# Substitutions in a minibinder against a psyllid IAP repeat protein

The target is baculoviral IAP repeat-containing protein 5.2-like, from Psyllidae.

Target sequence: MESTTTLAKFREILTPYLNANERKATKMMFYRNRLKSFSSWPFSSTDKCTPENMATAGFYSISKLRNDTSVKCFCCLKELDGWESMDDPWEEHKRHQKDCPYIKLNTVEQQWTLEEWIDLQQAMAVKLLEIRLKSDLENLESQLDMKQNQLQKERRKRRK

Starting minibinder: NKNDDNTDGADPNSPEGIKRADDFDDLLDLLYILIILARRAKATGDKEALEILIEVLKEFIEELKKYPLSPMARSMAAATKEIIKELQ

Co-folded model of the target and the binder:
Amino acid sequence: MESTTTLAKFREILTPYLNANERKATKMMFYRNRLKSFSSWPFSSTDKCTPENMATAGFYSISKLRNDTSVKCFCCLKELDGWESMDDPWEEHKRHQKDCPYIKLNTVEQQWTLEEWIDLQQAMAVKLLEIRLKSDLENLESQLDMKQNQLQKERRKRRK
Amino acid sequence: NKNDDNTDGADPNSPEGIKRADDFDDLLDLLYILIILARRAKATGDKEALEILIEVLKEFIEELKKYPLSPMARSMAAATKEIIKELQ
């Protein structure tokens, strides 16, 4: 009888961390989830730029409208659009982001060793942290500009 | 399809298949964290934390056995066993 396990306790403690917004994007690490994103994709099985080849290249669709071919890599977060039917998704990804950890790994997820899987997860986490840090710094700069404007208005009022 | 390991043979478009795939993905997310914590515990000499984390990894291997039709689950279980040997 296993009503409570140590793993179950760890899972409960870690659930809020695992469900944080920045970790939800890691679901696109899995090919199946990327493939599902191409439900309205304009190219088909006779083309090179197929949903299957896009997903294999690490992309998922972020398109909002028909004829929008905007995609994003789950790993390096590079966004690309303007796809044509005979574009090779893997070669286009490599050309635009040669240092993408997924491209450099050069394997499909069924062939990943556990160490490759861990390394990829760590690279994704670093990238997401960099984006969050950049956003936080931009917000701080905006707040400082508003405070400077407020102080200038306060100084004018006190002189009069 | 051979690439649909995380449904463990369930119809990937059914509610059962979707839930099994989500549960499997959650297990893999958790595995990454547990292994990093265990390796850190060994590197820092925290024997108590290391013993607990090794037991958790053993329980994780048992959870992966719930996916008997998944080659990925078998591969990850085998690799986790090798990591446990490294830690002991």
């Amino acid at each position: 009888m296993e009503s409570t396990t140590t793993l179950a306790k760890f899972r409960e403690i870690l659930t809020p961390y695992l469900n944080a917004n920045e970790r939800k994007a890691t679901k696109m690490m899995f090919y199946r989830n990327r493939l599902k994103s191409f439900s309205s994709w304009p190219f088909s099985s006779t083309d090179k730029c197929t949903p299957e080849n896009m997903a294999t290249a690490g992309f998922y669709s972020i398109s909002k409208l028909r004829n929008d071919t905007s995609v994003k890599c789950f790993c390096c977060l590079k966004e690309l659009d303007g796809w044509e039917s005979m574009d090779d998704p893997w070669e286009e990804h490599k050309r635009h982001q040669k240092d993408c950890p997924y491209i450099k790994l050069n394997t499909v997820e069924q062939q990943w060793t556990l160490e490759e899987w861990i390394d990829l997860q760590q690279a994704m986490a670093v990238k997401l942290l960099e984006i969050r840090l950049k956003s936080d710094l931009e917000n701080l700069e905006s707040q400082l500009d508003m405070k400077q404007n407020q102080l200038q208005k306060e100084r004018r009022k006190r002189r009069k | 399809n051979k690439n649909d390991d995380n449904t463990d043979g369930a119809d990937p478009n059914s509610p059962e298949g979707i839930k099994r795939a989500d549960d499997f993905d959650d297990l893999l997310d958790l595995l990454y964290i547990l292994i990093i914590l265990a390796r850190r515990a060994k590197a820092t000499g925290d024997k108590e934390a290391l013993e607990i984390l090794i037991e958790v990894l053993k329980e994780f291997i048992e959870e992966l056995k719930k996916y008997p039709l998944s080659p990925m689950a078998r591969s990850m279980a085998a690799a986790t066993k090798e990591i446990i040997k490294e830690l002991q």

All structures and outcomes here are predicted by computation, and none has been measured in the lab.

## D22M

The first variant swaps an acid for methionine in helix 1 of the binder. The starting design has no reliably modelled position on the target, so D22 has no contacts to assign.

The substitution seems to hurt predicted binding and is dropped. The variant cannot be placed reliably either, so contacts offer no explanation.

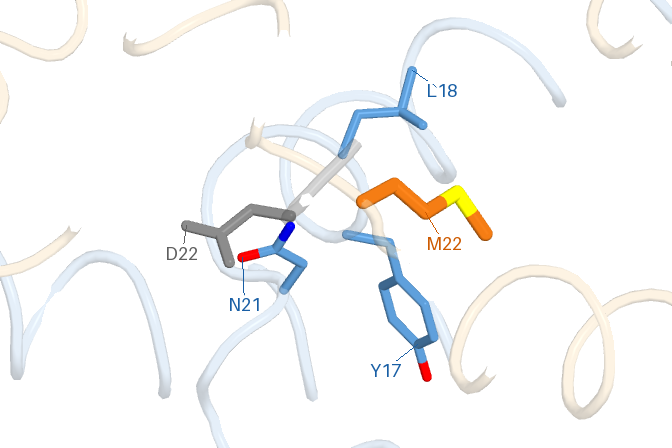
D22M near target Y17, L18 and N21, with the old binder laid onto the new pose (old side chain gray, new one orange, target residues blue). Each close-up shows one of several predicted models, with close polar atoms joined by dashes; the description keeps to bonds found in a majority of the models.

## D29F and L34A

Again from the starting design, where contacts are uncertain, one helix 1 position goes from acidic to aromatic and another shrinks to alanine.

With both in place, the binder is predicted to outperform the start, and it becomes the best design so far. It now takes a defined position, with F29 against target L18 and R23, and A34 against target F10. A ring plausibly suits leucine and the aliphatic stem of arginine better than a carboxylate does, but the substitutions come together, so neither can take the credit alone.

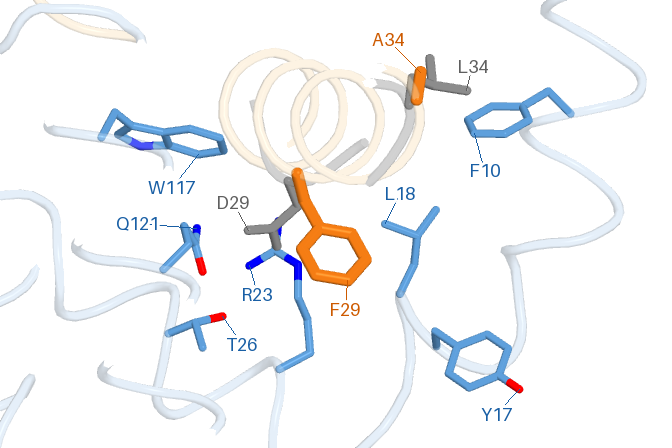
D29F and L34A with target residues including F10, L18, R23 and W117.

## E59W and I83L

Binder E59, in helix 2, hydrogen-bonds to target T5 and to the backbone of T6 and L7, while also resting against T6 and L7. Binder I83, in helix 3, touches target L114.

After E59W and I83L, the binder is expected to hold the target more loosely than the best design so far, so both are dropped. W59 lies against target L7 and R11 without the hydrogen bonds, and L83 has no lasting contact. Binder I33 also loses target F10, and binder E55 and V56 lose target T6. Tryptophan cannot accept hydrogen bonds as glutamate does, which is a likely cost, though I83L may contribute.

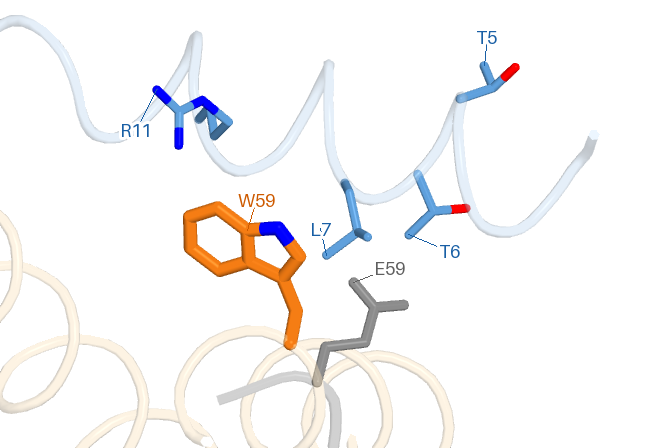
E59W with target T5, T6, L7 and R11.

## D5Q

D5, in the binder's N-terminal loop, only grazes target Q110. Changing it to glutamine leaves modelled binding about as it is, and D5 stays. Q5 rests more fully against Q110, but a contact from a presumably mobile loop may be worth little.

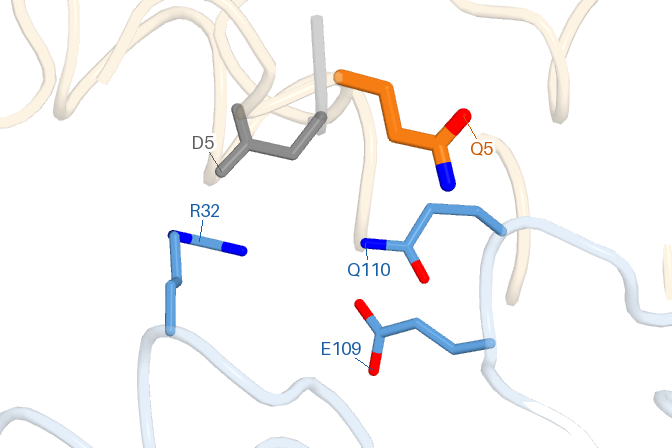
D5Q with target R32, E109 and Q110.

## D25E

This substitution lengthens an acid in binder helix 1 by one methylene. D25 sits against target F30, and its backbone hydrogen-bonds to target R23.

D25E seems to help predicted binding and is carried forward. E25 keeps those contacts and adds a salt bridge to target R32 and a hydrogen bond to target N33. The charge is unchanged, so the likely gain is reach: glutamate gets its carboxylate to partners that aspartate falls short of.

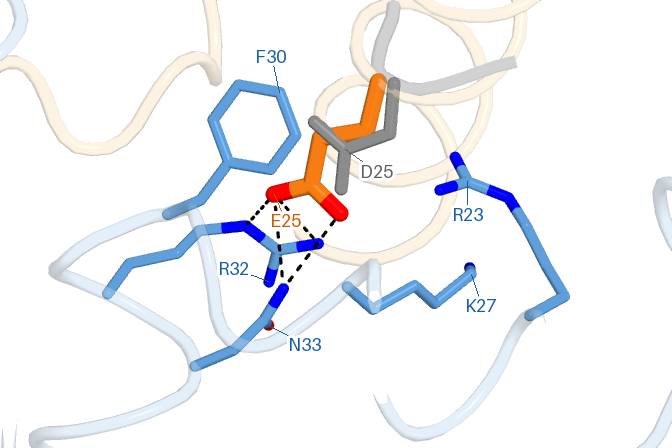
D25E with target R23, K27, F30, R32 and N33.

## N3I

Binder N3, a loop residue touching target Y31, becomes isoleucine. With N3I in place, the binder roughly matches the best design so far in the predictions, and the change is not kept. I3 has no persistent partner, which suggests that the Y31 contact contributes little.

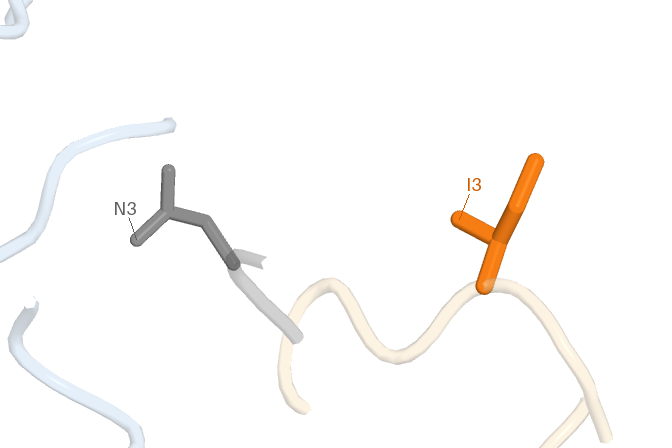
N3I with the old binder laid onto the new pose and no target residue near enough to draw.

## E55R

This variant reverses a charge in binder helix 2, where E55 leans on target T6.

After E55R, the computed hold on the target is about as tight as that of the best design so far, so E55 stays. R55 still leans on T6, while binder D22 gains a backbone hydrogen bond to target K27 and binder E25 comes against the same lysine. Threonine is uncharged, which may be why either charge is tolerated beside it.

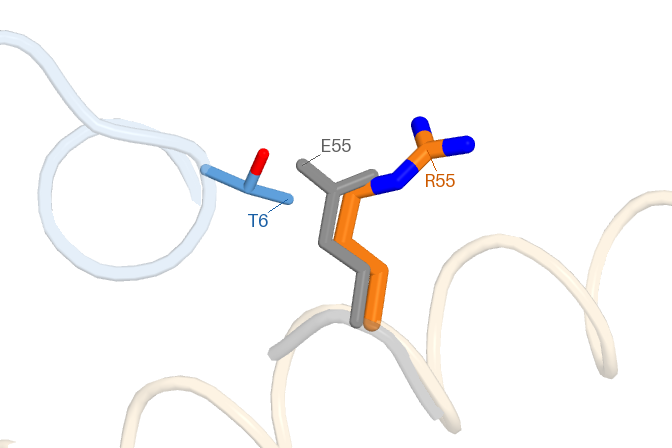
E55R with target T6.

## D4H and D5L

Two acids in the binder's loop become histidine and leucine. D4 only brushes target E109 and Q110, and in the best design so far D5 just reaches target R32.

The pair leaves predicted binding essentially unchanged and is not kept. H4 settles against target Y31 and Q110, and L5 against target Y31 and R32. Any benefit may be offset by the cost of ordering the loop.

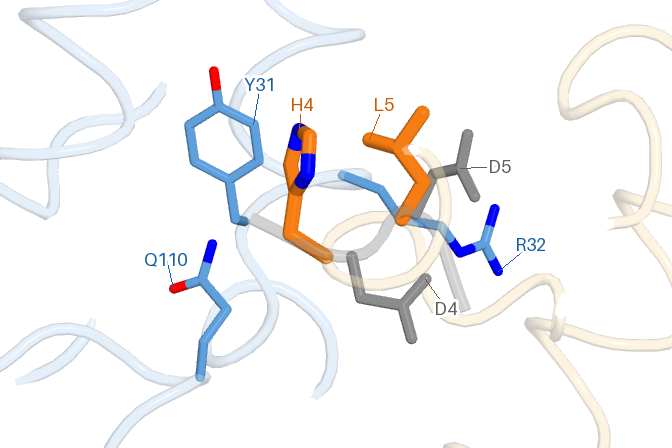
D4H and D5L with target Y31, R32 and Q110.

## A34F

Binder A34, which touches target F10 from helix 1, becomes a much larger phenylalanine.

This seems not to matter for modelled binding, and A34 stays. F34 still meets F10, but contacts shift elsewhere. Binder D22 gains a backbone hydrogen bond to target K27, and binder D23 gains contact with target L7 and a salt bridge to target R11. Meanwhile, binder E25 loses its backbone bond to target R23, and binder D26 loses both target L18 and its salt bridge to R23. The gains and losses may roughly cancel.

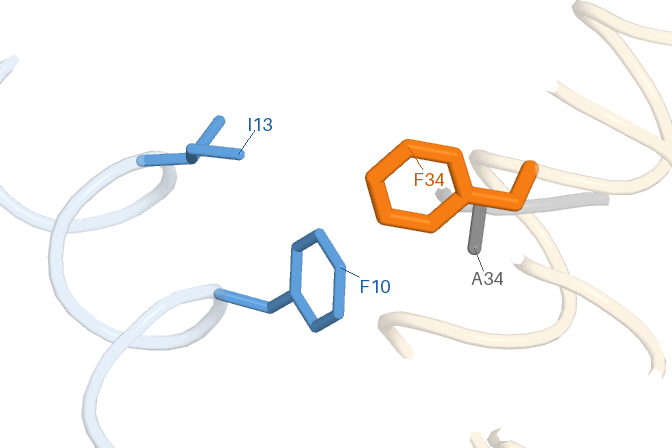
A34F with target F10 and I13.

## N3L

Binder N3, in the loop beside target Y31, becomes leucine this time. With N3L in place, the binder is predicted to be about level with the best design so far, which keeps N3. L3 touches target Y31, V108 and Q110, yet fares like isoleucine, which had no steady partner. Contacts from this position appear to count for little.

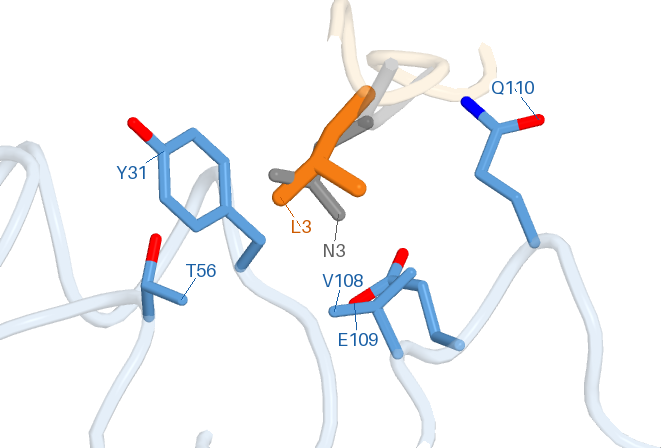
N3L with target Y31, T56, V108, E109 and Q110.

## I83R

Arginine replaces binder I83, which rests on target L114 from helix 3.

After I83R, the binder is expected to hold on about as tightly as the best design so far, and I83 stays. R83 keeps the L114 contact and forms a salt bridge with target E115, while the backbone of binder L28 gains a hydrogen bond to target W117. A surface salt bridge often only just repays the cost of displacing water, which may be the case here.

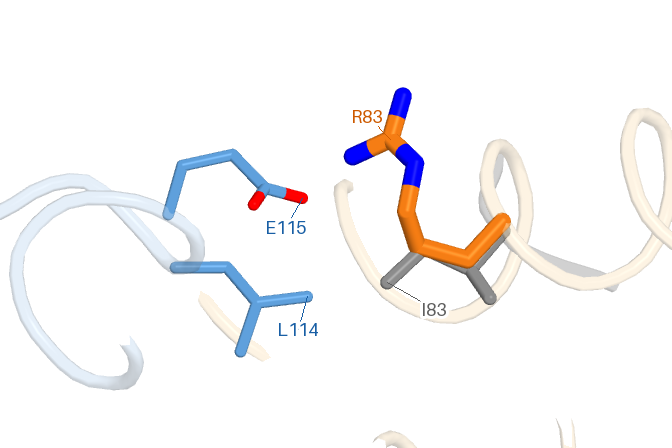
I83R with target L114 and E115.

## M76F

Binder M76, in helix 3, lies against target L114 and W117 and is changed to phenylalanine.

M76F strengthens predicted binding and joins the best design so far. F76 keeps both partners and adds target T113. Binder M72 now reaches target E109, although binder I83 loses L114. A rigid ring probably covers this leucine and tryptophan patch better than flexible methionine, and has less freedom to give up on binding.

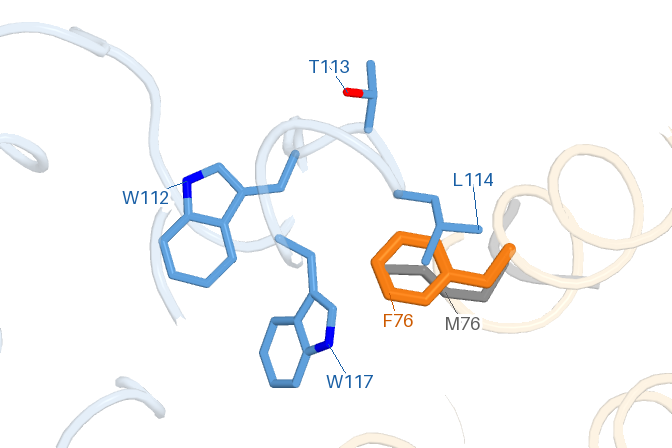
M76F with target W112, T113, L114 and W117.

## L30K and A79V

Binder L30, in helix 1, nestles against target R11, L14 and L18 and becomes lysine. Binder A79, in helix 3, touches target L114 and becomes valine.

The pair seems to hurt computed binding and is dropped. K30 keeps only L14 as a packing partner and puts a positive charge close to R11, while V79 still touches L114. Binder F29 gains target T26, but binder E25 loses its backbone bond to target R23, and binder D26 and L37 lose target L18 and F10, respectively. Repulsion and lost hydrophobic packing at position 30 are the likelier cause, though A79V is not tested separately.

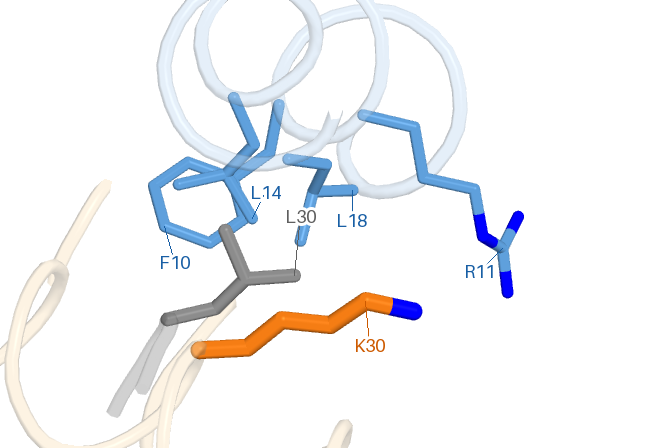
L30K with target F10, R11, L14 and L18.

## Y32F

This substitution removes the hydroxyl from binder Y32, a helix 1 residue lying on target I118, Q121 and Q122.

With Y32F in place, the binder about matches the best design so far in modelled binding, so Y32 stays. F32 keeps the same partners and also touches target W117. The hydroxyl therefore looks dispensable, with the ring providing the packing.

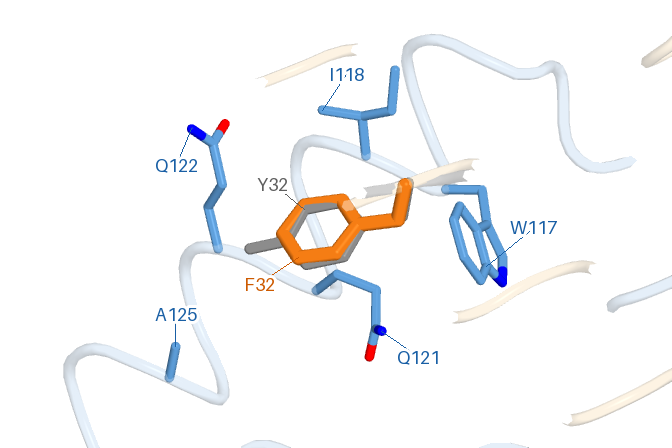
Y32F with target W117, I118, Q121, Q122 and A125.

## A79G

Glycine replaces binder A79, removing the methyl group that faces target L114 from helix 3.

After A79G, the predicted grip is about as tight as that of the best design so far, and A79 stays. G79 hardly reaches L114, but binder I83 regains that contact, perhaps compensating. Binder M72 also picks up target Q110, while binder E86 comes near the like-charged target E115.

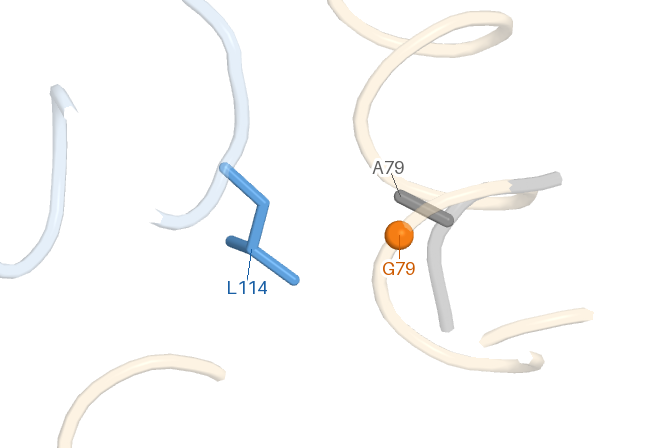
A79G with target L114.

## D4Q and E25F

Binder D4, which skims target Q110 from the loop, becomes glutamine, and binder E25 becomes phenylalanine. In the best design so far, E25 forms salt bridges with target K27 and R32, hydrogen-bonds to N33, rests on F30 and bonds to R23 through its own backbone.

Together the substitutions weaken predicted binding, and neither is kept. Q4 touches target Y31, while F25 lies against target T26, K27, F30 and W117 with none of glutamate's polar bonds. Binder A21 and D22 also lose target R32, although binder L28 gains a backbone hydrogen bond to target W117 and binder L30 reaches target F10. Since earlier loop changes made little difference, the lost polar network at position 25 is the probable cause.

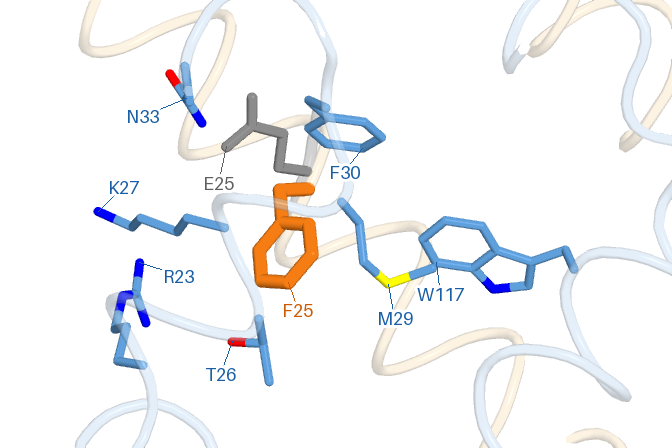
E25F with target residues including R23, T26, K27, F30, N33 and W117.

## E63L

Binder E63, in helix 2, sits against target L7 and becomes leucine.

With E63L in place, the binder is predicted to underperform the best design so far by a wide margin, and the change is dropped. The variant no longer has a dependable position on the target. Leucine beside leucine sounds reasonable, and the L7 contact does not explain so large a loss.

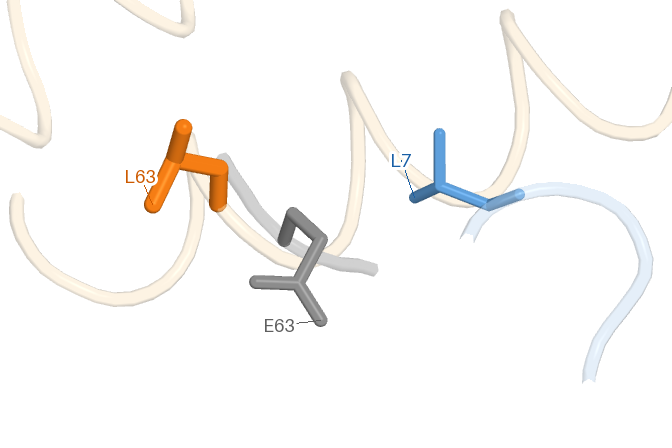
E63L with target L7, the variant laid onto the earlier design's pose.

## The best design overall

The best design carries D25E, D29F, L34A and M76F. Its predicted binding is far better than that of the start, and its modelled interface is well defined.

Final sequence: NKNDDNTDGADPNSPEGIKRADDFEDLLFLLYIAIILARRAKATGDKEALEILIEVLKEFIEELKKYPLSPMARSFAAATKEIIKELQ

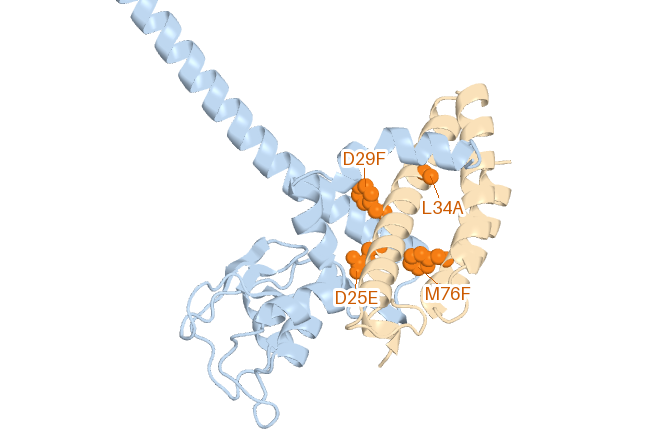
The final complex, with the target pale blue, the binder pale orange and side chains that differ from the start as orange spheres.

## What this target wants from a binder

The predictions favor a hydrophobic face on binder helix 1, with F29, L30, I33, A34 and L37 covering target F10, L14 and L18. A second patch, around target L114, W117 and I118, takes binder L28, Y32 and I35 along with F76 and A79 from helix 3. Phenylalanine is preferred to methionine at 76, while position 32 accepts tyrosine or phenylalanine. F29 and A34 are supported only as a pair, and position 34 need not be small.

Beside these patches, the predictions favor well-placed acids. Binder D22, E25 and D26 meet the basic cluster of target R23, K27 and R32, and position 25 does best with the reach of glutamate. In helix 2, binder E59 hydrogen-bonds near the start of the target's first helix, while binder V56 and F60 cover target L7 and F10.

The clearest thing to avoid is leucine at binder position 63. Aromatics at 25 or 59 and lysine at 30 also look unfavorable, though each comes with a second substitution, and methionine at 22 fares worse in the starting design. The changes tried in the binder's N-terminal loop, like E55R, A79G and I83R on their own, bring no predicted gain in binding, even when they add contacts.